Researcher: The target is the beta-lactamase inhibitor (BLIP) from Gallaecimonas, possibly a single domain of it: MKRWILPFALMAALAGCSKVTLENYDKLSVGMKKADVEALLGKADSCGDAVLKAQSCQWKSGDKTITVQFLGDTVAVYSRAGF

The starting nanobody, numbered sequentially along its chain, is: EVQLVESGGGLVQPGGSLRLSCAASGRTSSLSAVGWFRQAPGQEREFVALIILSNGRTDYSDSAKGRFTISRDNAKNTVYLQMNSLKPEDTGVYFCAAVRLGSVIEGYWGQGTQVTVSS

The two are predicted to dock like this:
Amino acid sequence: MKRWILPFALMAALAGCSKVTLENYDKLSVGMKKADVEALLGKADSCGDAVLKAQSCQWKSGDKTITVQFLGDTVAVYSRAGF
Amino acid sequence: EVQLVESGGGLVQPGGSLRLSCAASGRTSSLSAVGWFRQAPGQEREFVALIILSNGRTDYSDSAKGRFTISRDNAKNTVYLQMNSLKPEDTGVYFCAAVRLGSVIEGYWGQGTQVTVSS
Repeated sequence: MKRWILPFALMAALAGCSKVTLENYDKLSVGMKKADVEALLGKADSCGDAVLKAQSCQWKSGDKTITVQFLGDTVAVYSRAGF
Repeated sequence: EVQLVESGGGLVQPGGSLRLSCAASGRTSSLSAVGWFRQAPGQEREFVALIILSNGRTDYSDSAKGRFTISRDNAKNTVYLQMNSLKPEDTGVYFCAAVRLGSVIEGYWGQGTQVTVSS
């Protein structure tokens, strides 16, 4: 029974394998490099236009959103919604 | 609302120095960064320098590195650009800019101050 669910659990794990999670959100910190954020969360789903080397990017999964605002290439502010 | 007022521009010979000031007023306590851009006639505004207000980190364009220094005073309402070893290609209007991070990123610009480097 449980071994036969493994392919189904793998499909559910892939569907739930979005990197937009509370666990990954809790790993964010101010000063973190943008490259390290993308290693953690994947490529951003969207980024706004840069203003004075500031940029806001979002990662989304369903209703969950992580927003990170960068100054230069480092995290300045981050937030979450929908968790 | 943030207002930015530049001063300190002028005419200077090549090799000379100028110190630009940017006085910020209004809701300044939540600003995230302040910086300088410049614009020569017929050119787009180009980045010169910025300072991150939370930690004092600075960044410079390649043309500014080694010659220009951005700094702020302890009151955090004035940002300076010390420009040394000035060249004719540094001629342009220098704009102070400030950014506030938030639900949207807000940018503010001063009216600019003219810098002319002429032999």

Modeller: All structures and outcomes here are computed, and none is measured.

Researcher: Where does a candidate with S to N at position 32 and I to T at position 52 stand against the starting design?

Modeller: Ahead in predicted binding, so it becomes the reference, the design that mutations build on. In CDR1, N32 only grazes the target's L71, as serine does. In CDR2, the smaller T52 keeps isoleucine's contact with that leucine. The binder's A33 now meets L71 too, and its R57 reaches the target's T74, although its D59 nears the like-charged target D73. Closer seating may explain the gain, but neither mutation can be credited alone.

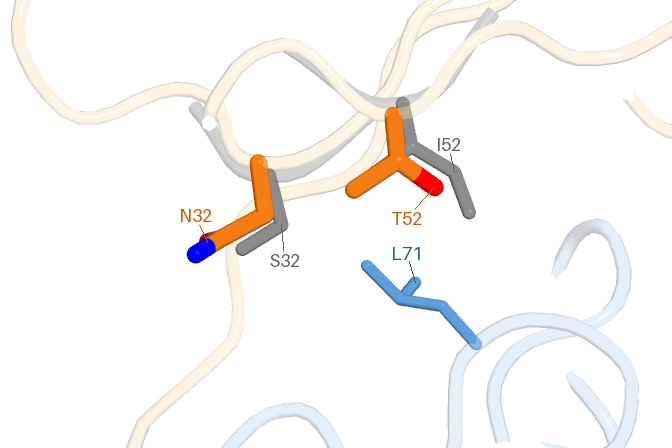
Positions 32 (S to N) and 52 (I to T) beside L71, with old side chains gray, new ones orange and target residues blue. In every panel, a dashed line is a polar contact in that particular model; some don't hold up in repeat predictions, and the text doesn't count them.

Researcher: Does G to L at position 107 hurt or help binding?

Modeller: It hurts badly in the prediction. This CDR3 glycine lightly touches the target's V51 and L52, and with leucine no reliable binding arrangement emerges. There may be no room for a side chain, or the loop may need glycine's flexibility.

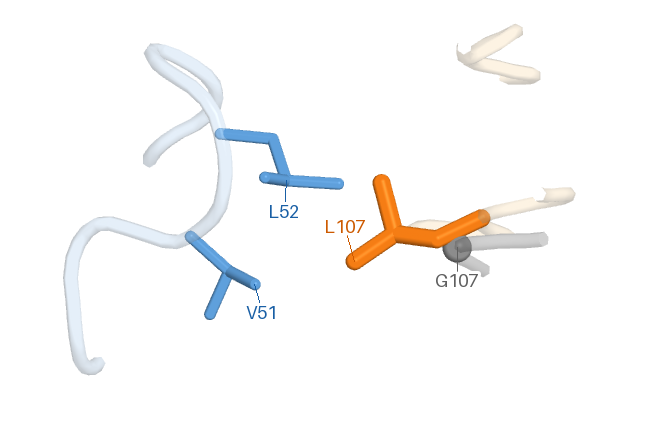
G to L at position 107, with the target's V51 and L52.

Researcher: Would G to L at position 102 hurt the binder's grip?

Modeller: Yes, predicted binding weakens sharply. G102, in CDR3, hydrogen bonds through its backbone to the target's Q69, while the leucine candidate cannot be placed with confidence. Leucine has the same backbone groups, so I suspect crowding or a change in loop shape.

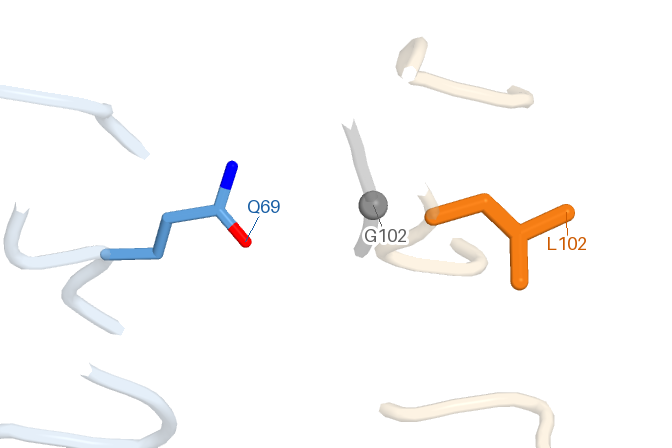
G to L at position 102 near the target's Q69, with the candidate laid onto the earlier design's pose.

Researcher: With L to I at position 50 and R to S at position 57, would binding remain the same?

Modeller: No, it is predicted to decrease. Both sit in CDR2. Position 50 stays in faint contact with the target's L52 and trades K53 for L71. R57 forms a salt bridge with the target's D73 and rests against T74, though it lies near the positive K33. Serine holds no lasting contact. That loss may outweigh a new contact between the binder's L101 and the target's V77, but the isoleucine could also contribute.

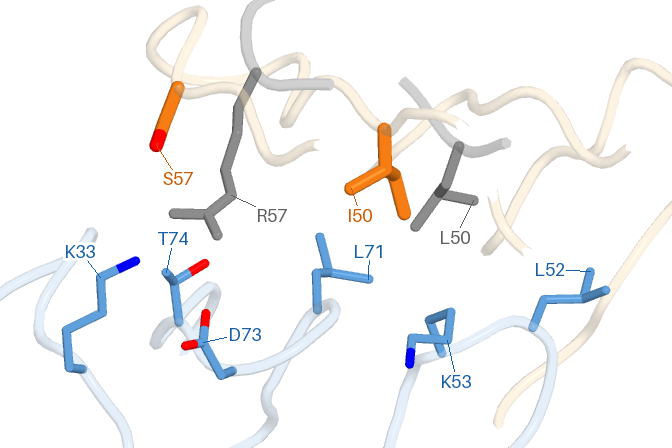
L to I at position 50 and R to S at position 57, with the target's K33, L52, K53, L71, D73 and T74.

Researcher: Where do N to I at position 32 and L to M at position 101 leave the binder?

Modeller: Far behind the reference, as modelled, with no dependable placement on the target. N32 only skims the target's L71, whereas L101 in CDR3 lies against both Q69 and L71. Flexible methionine may fill that spot less well than branched leucine, though either mutation could be responsible.

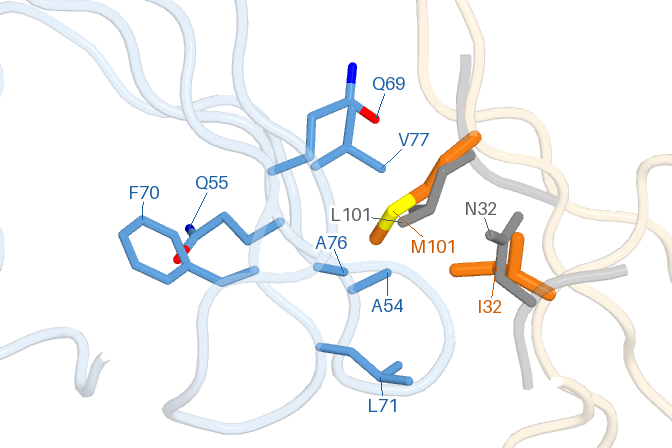
L to M at position 101 and N to I at position 32, with target residues including Q69, L71 and V77.

Researcher: Do V to F at position 99 and L to N at position 101 help or hurt?

Modeller: They greatly hurt predicted binding, and the binder sits differently. V99 in CDR3 contacts the target's L52 and A54, but phenylalanine lies against L71, A76 and V77 instead. N101 keeps Q69 and loses L71. Added bulk beside a lost hydrophobic contact plausibly shifts the loop.

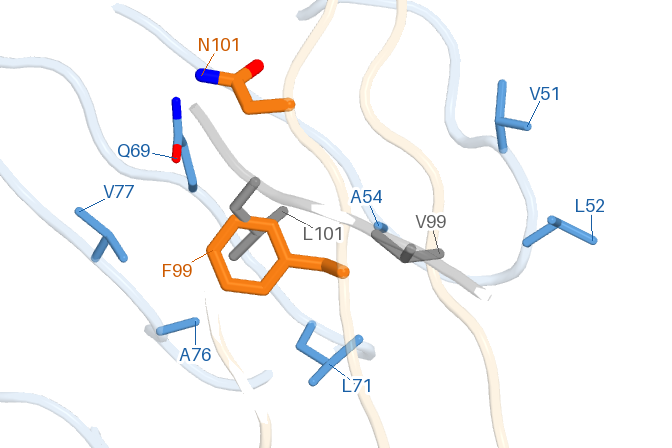
V to F at position 99 and L to N at position 101, with target residues including L52, A54, Q69, L71, A76 and V77.

Researcher: Would N to S at position 32 with T to Y at position 52 weaken the grip?

Modeller: Yes, severely, according to the prediction. Both reference residues touch the target's L71, N32 only lightly, and the candidate finds no convincing fit. Serine merely restores the starting residue, so the likelier cause is a tyrosine ring too large for threonine's place.

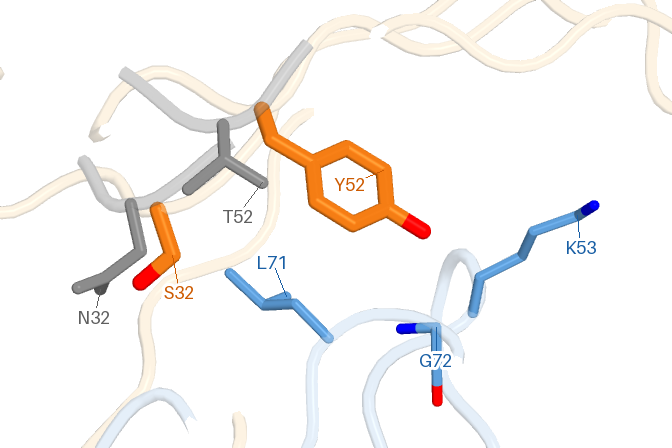
T to Y at position 52 and N to S at position 32, with the target's K53, L71 and G72.

Researcher: If G to Y at position 102 and Y to Q at position 108 were the only differences, would binding hold?

Modeller: No, it is expected to fall steeply, and the complex is too uncertain to read. In the reference, G102 makes its backbone bond to the target's Q69, and Y108 in CDR3 brushes the target's L52. The result fits a need for glycine at 102, without clearing the glutamine.

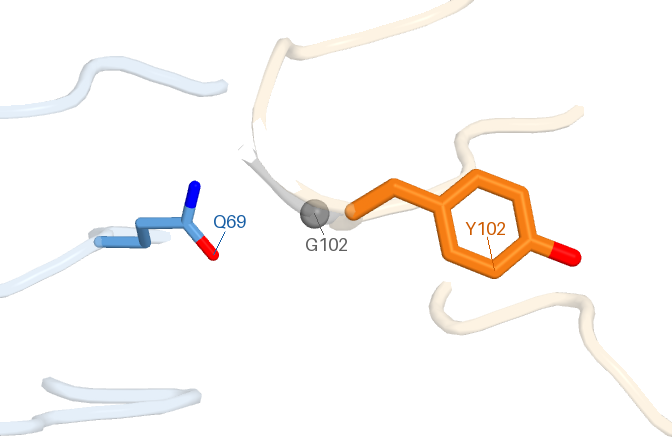
G to Y at position 102, with the target's Q69.

Researcher: Where does N to I at position 32 with A to R at position 97 stand?

Modeller: Far behind the reference in predicted binding, with no credible docking. A97, at the base of CDR3, sits against the target's L52, an awkward neighbour for a long, charged arginine. However, isoleucine again replaces the asparagine near the target's L71, so the cause stays ambiguous.

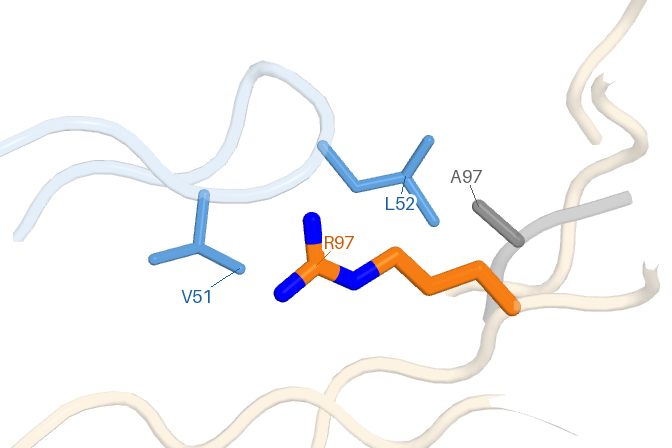
A to R at position 97, with the target's V51 and L52.

Researcher: Do R to N at position 57 and A to V at position 97 hurt or help?

Modeller: They help predicted binding, and this candidate becomes the reference. N57 gives up the salt bridge to the target's D73, but escapes the like charge of K33 and hydrogen bonds to T74, which serine does not do. V97 keeps the contact with the target's L52 while offering more hydrophobic surface. Either or both could supply the gain.

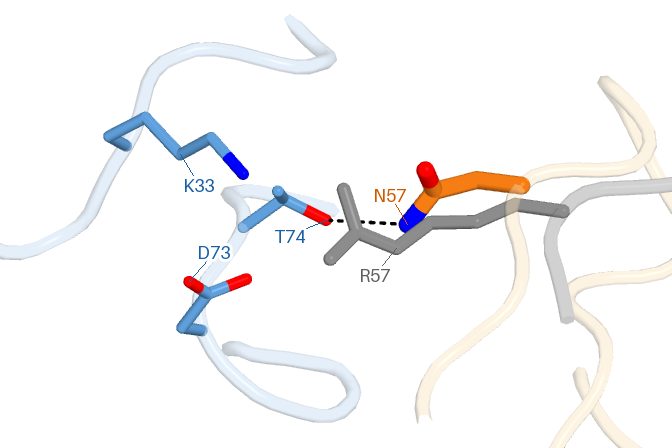
R to N at position 57, with the target's K33, D73 and T74.

Researcher: Would V to T at position 97 with L to P at position 101 hurt the grip?

Modeller: Yes, the computed loss is large, and no trustworthy arrangement remains. Threonine puts a hydroxyl where valine meets the target's L52. Proline constrains the backbone and removes the leucine that reaches the target's Q69 and L71. Both could plausibly unsettle CDR3.

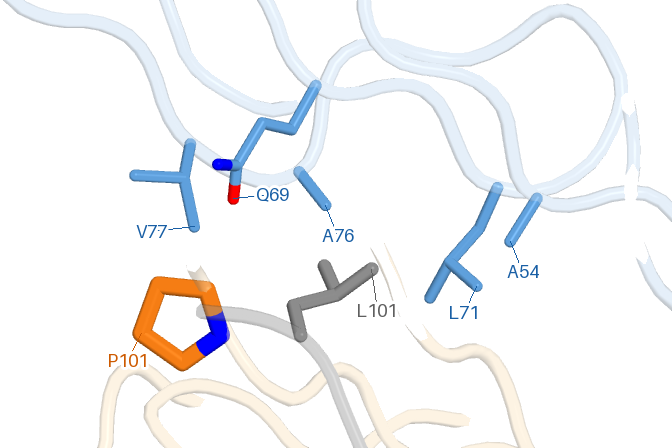
L to P at position 101, with target residues including Q69, L71 and V77.

Researcher: If E to T at position 106 were the only difference, would binding remain the same?

Modeller: No, it is predicted to increase, making this the new reference. The CDR3 glutamate has no persistent target contact, and threonine just grazes the target's V51. So little contact hardly explains the gain; removing a charge or altering the loop's preferred shape may matter.

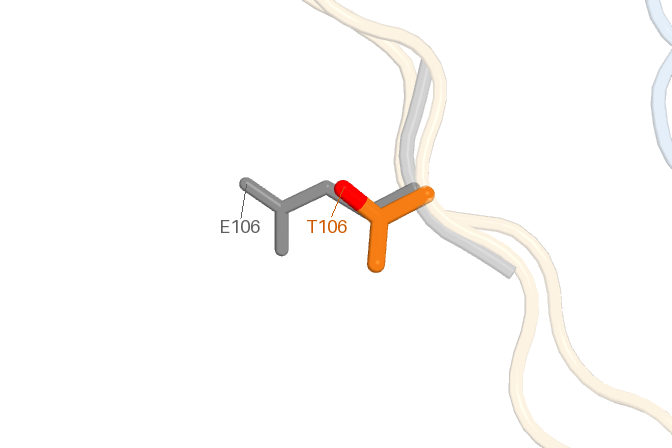
E to T at position 106, with no target residue close enough to be drawn.

Researcher: Where do A to V at position 33 and T to F at position 52 put the binder?

Modeller: Far behind the reference, as predicted. Both positions still contact the target's L71, but the binder's V99 loses its own contact with that leucine, and N57 loses its hydrogen bond to the target's T74. The extra bulk probably pushes neighbouring parts of the binder away.

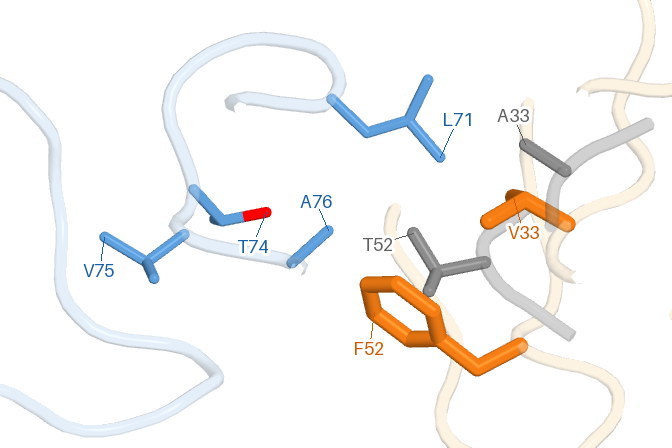
T to F at position 52 and A to V at position 33, with the target's L71, T74, V75 and A76.

Researcher: Does D to E at position 59 hurt or help?

Modeller: Neither, in the prediction, so the reference stays. This CDR2 aspartate has only slight contact with the target's G72 and D73. The longer glutamate forms a salt bridge with K53, rests on G72 and hydrogen bonds to the backbone of D73. It also approaches that residue's negative charge, which may cancel the benefit.

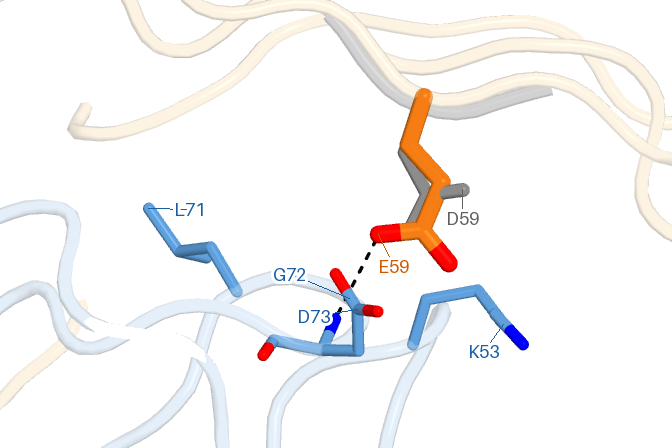
D to E at position 59, with the target's K53, L71, G72 and D73.

Researcher: Would G to Q at position 102 with I to L at position 105 hurt the grip?

Modeller: Yes, predicted binding drops heavily, and the binder's placement becomes unclear. I105 in CDR3 spans the target's V51, A54, Q55 and S56, and leucine branches differently. Yet the glycine bonded to the target's Q69 is also gone, and replacing it with leucine is damaging on its own.

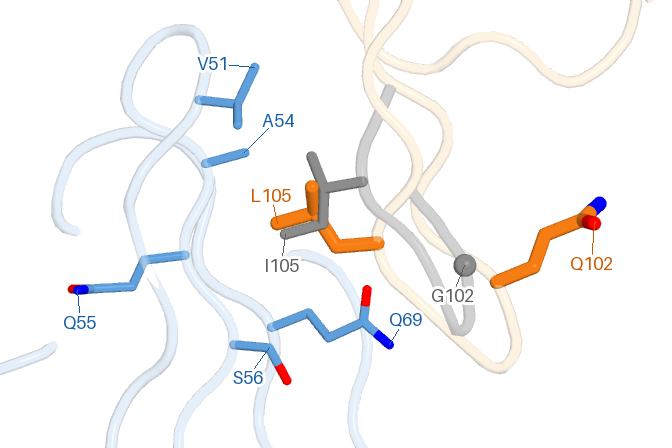
I to L at position 105 and G to Q at position 102, with the target's V51, A54, Q55, S56 and Q69.

Researcher: If I to F at position 105 were the only difference, would binding remain the same?

Modeller: No, the modelled decrease is large. Phenylalanine touches the same target residues, V51, A54, Q55 and S56, but the binder's V99 comes away from the target's L71. The ring may prop CDR3 out of position.

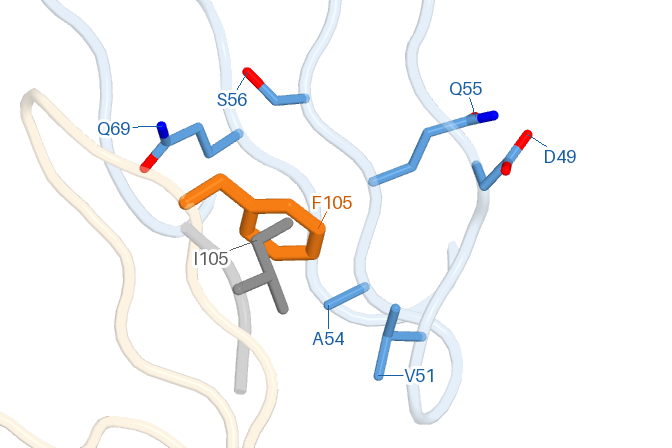
I to F at position 105, with target residues including V51, A54, Q55 and S56.

Researcher: Which design is best overall?

Modeller: The one carrying N32, T52, N57, V97 and T106. Its predicted binding is far better than the starting design's, with moderate confidence in the interface.

Its sequence is: EVQLVESGGGLVQPGGSLRLSCAASGRTSSLNAVGWFRQAPGQEREFVALITLSNGNTDYSDSAKGRFTISRDNAKNTVYLQMNSLKPEDTGVYFCVAVRLGSVITGYWGQGTQVTVSS

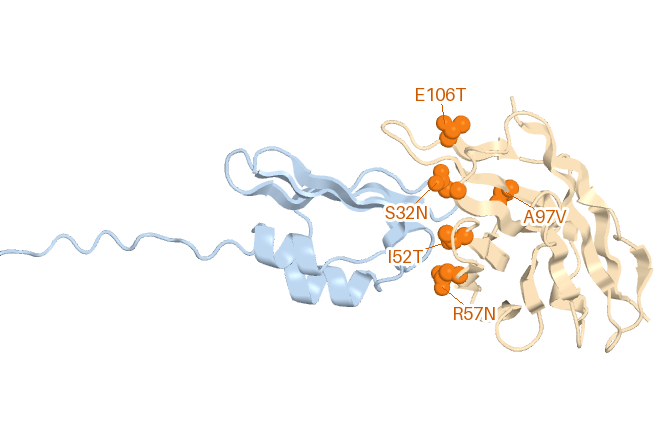
The final complex, with the target pale blue, the binder pale orange and side chains that differ from the start as orange spheres.

Researcher: What does this target want from a binder?

Modeller: The predictions favor close hydrophobic cover of two target leucines. L52 is met by the binder's V97 and V99 and the framework's F37 and W109. L71 is met by the binder's A33, L50, T52, V99 and L101. Around them, the binder's F47 lies against the target's K53, and I105 covers V51 and the strand from A54 to S56.

They also favor glycine at binder positions 102 and 107, the former bonding to the target's Q69, along with threonine at 106. Asparagine at 57 supplies a neutral hydrogen bond to the target's T74, whereas an added salt bridge from 59 brings no net predicted gain.

Avoid replacing those glycines or putting a ring at 105. Binder aromatics at 52 or 99, arginine or threonine at 97, and substitutes for L101 also look unfavorable, though that evidence comes only from paired mutations.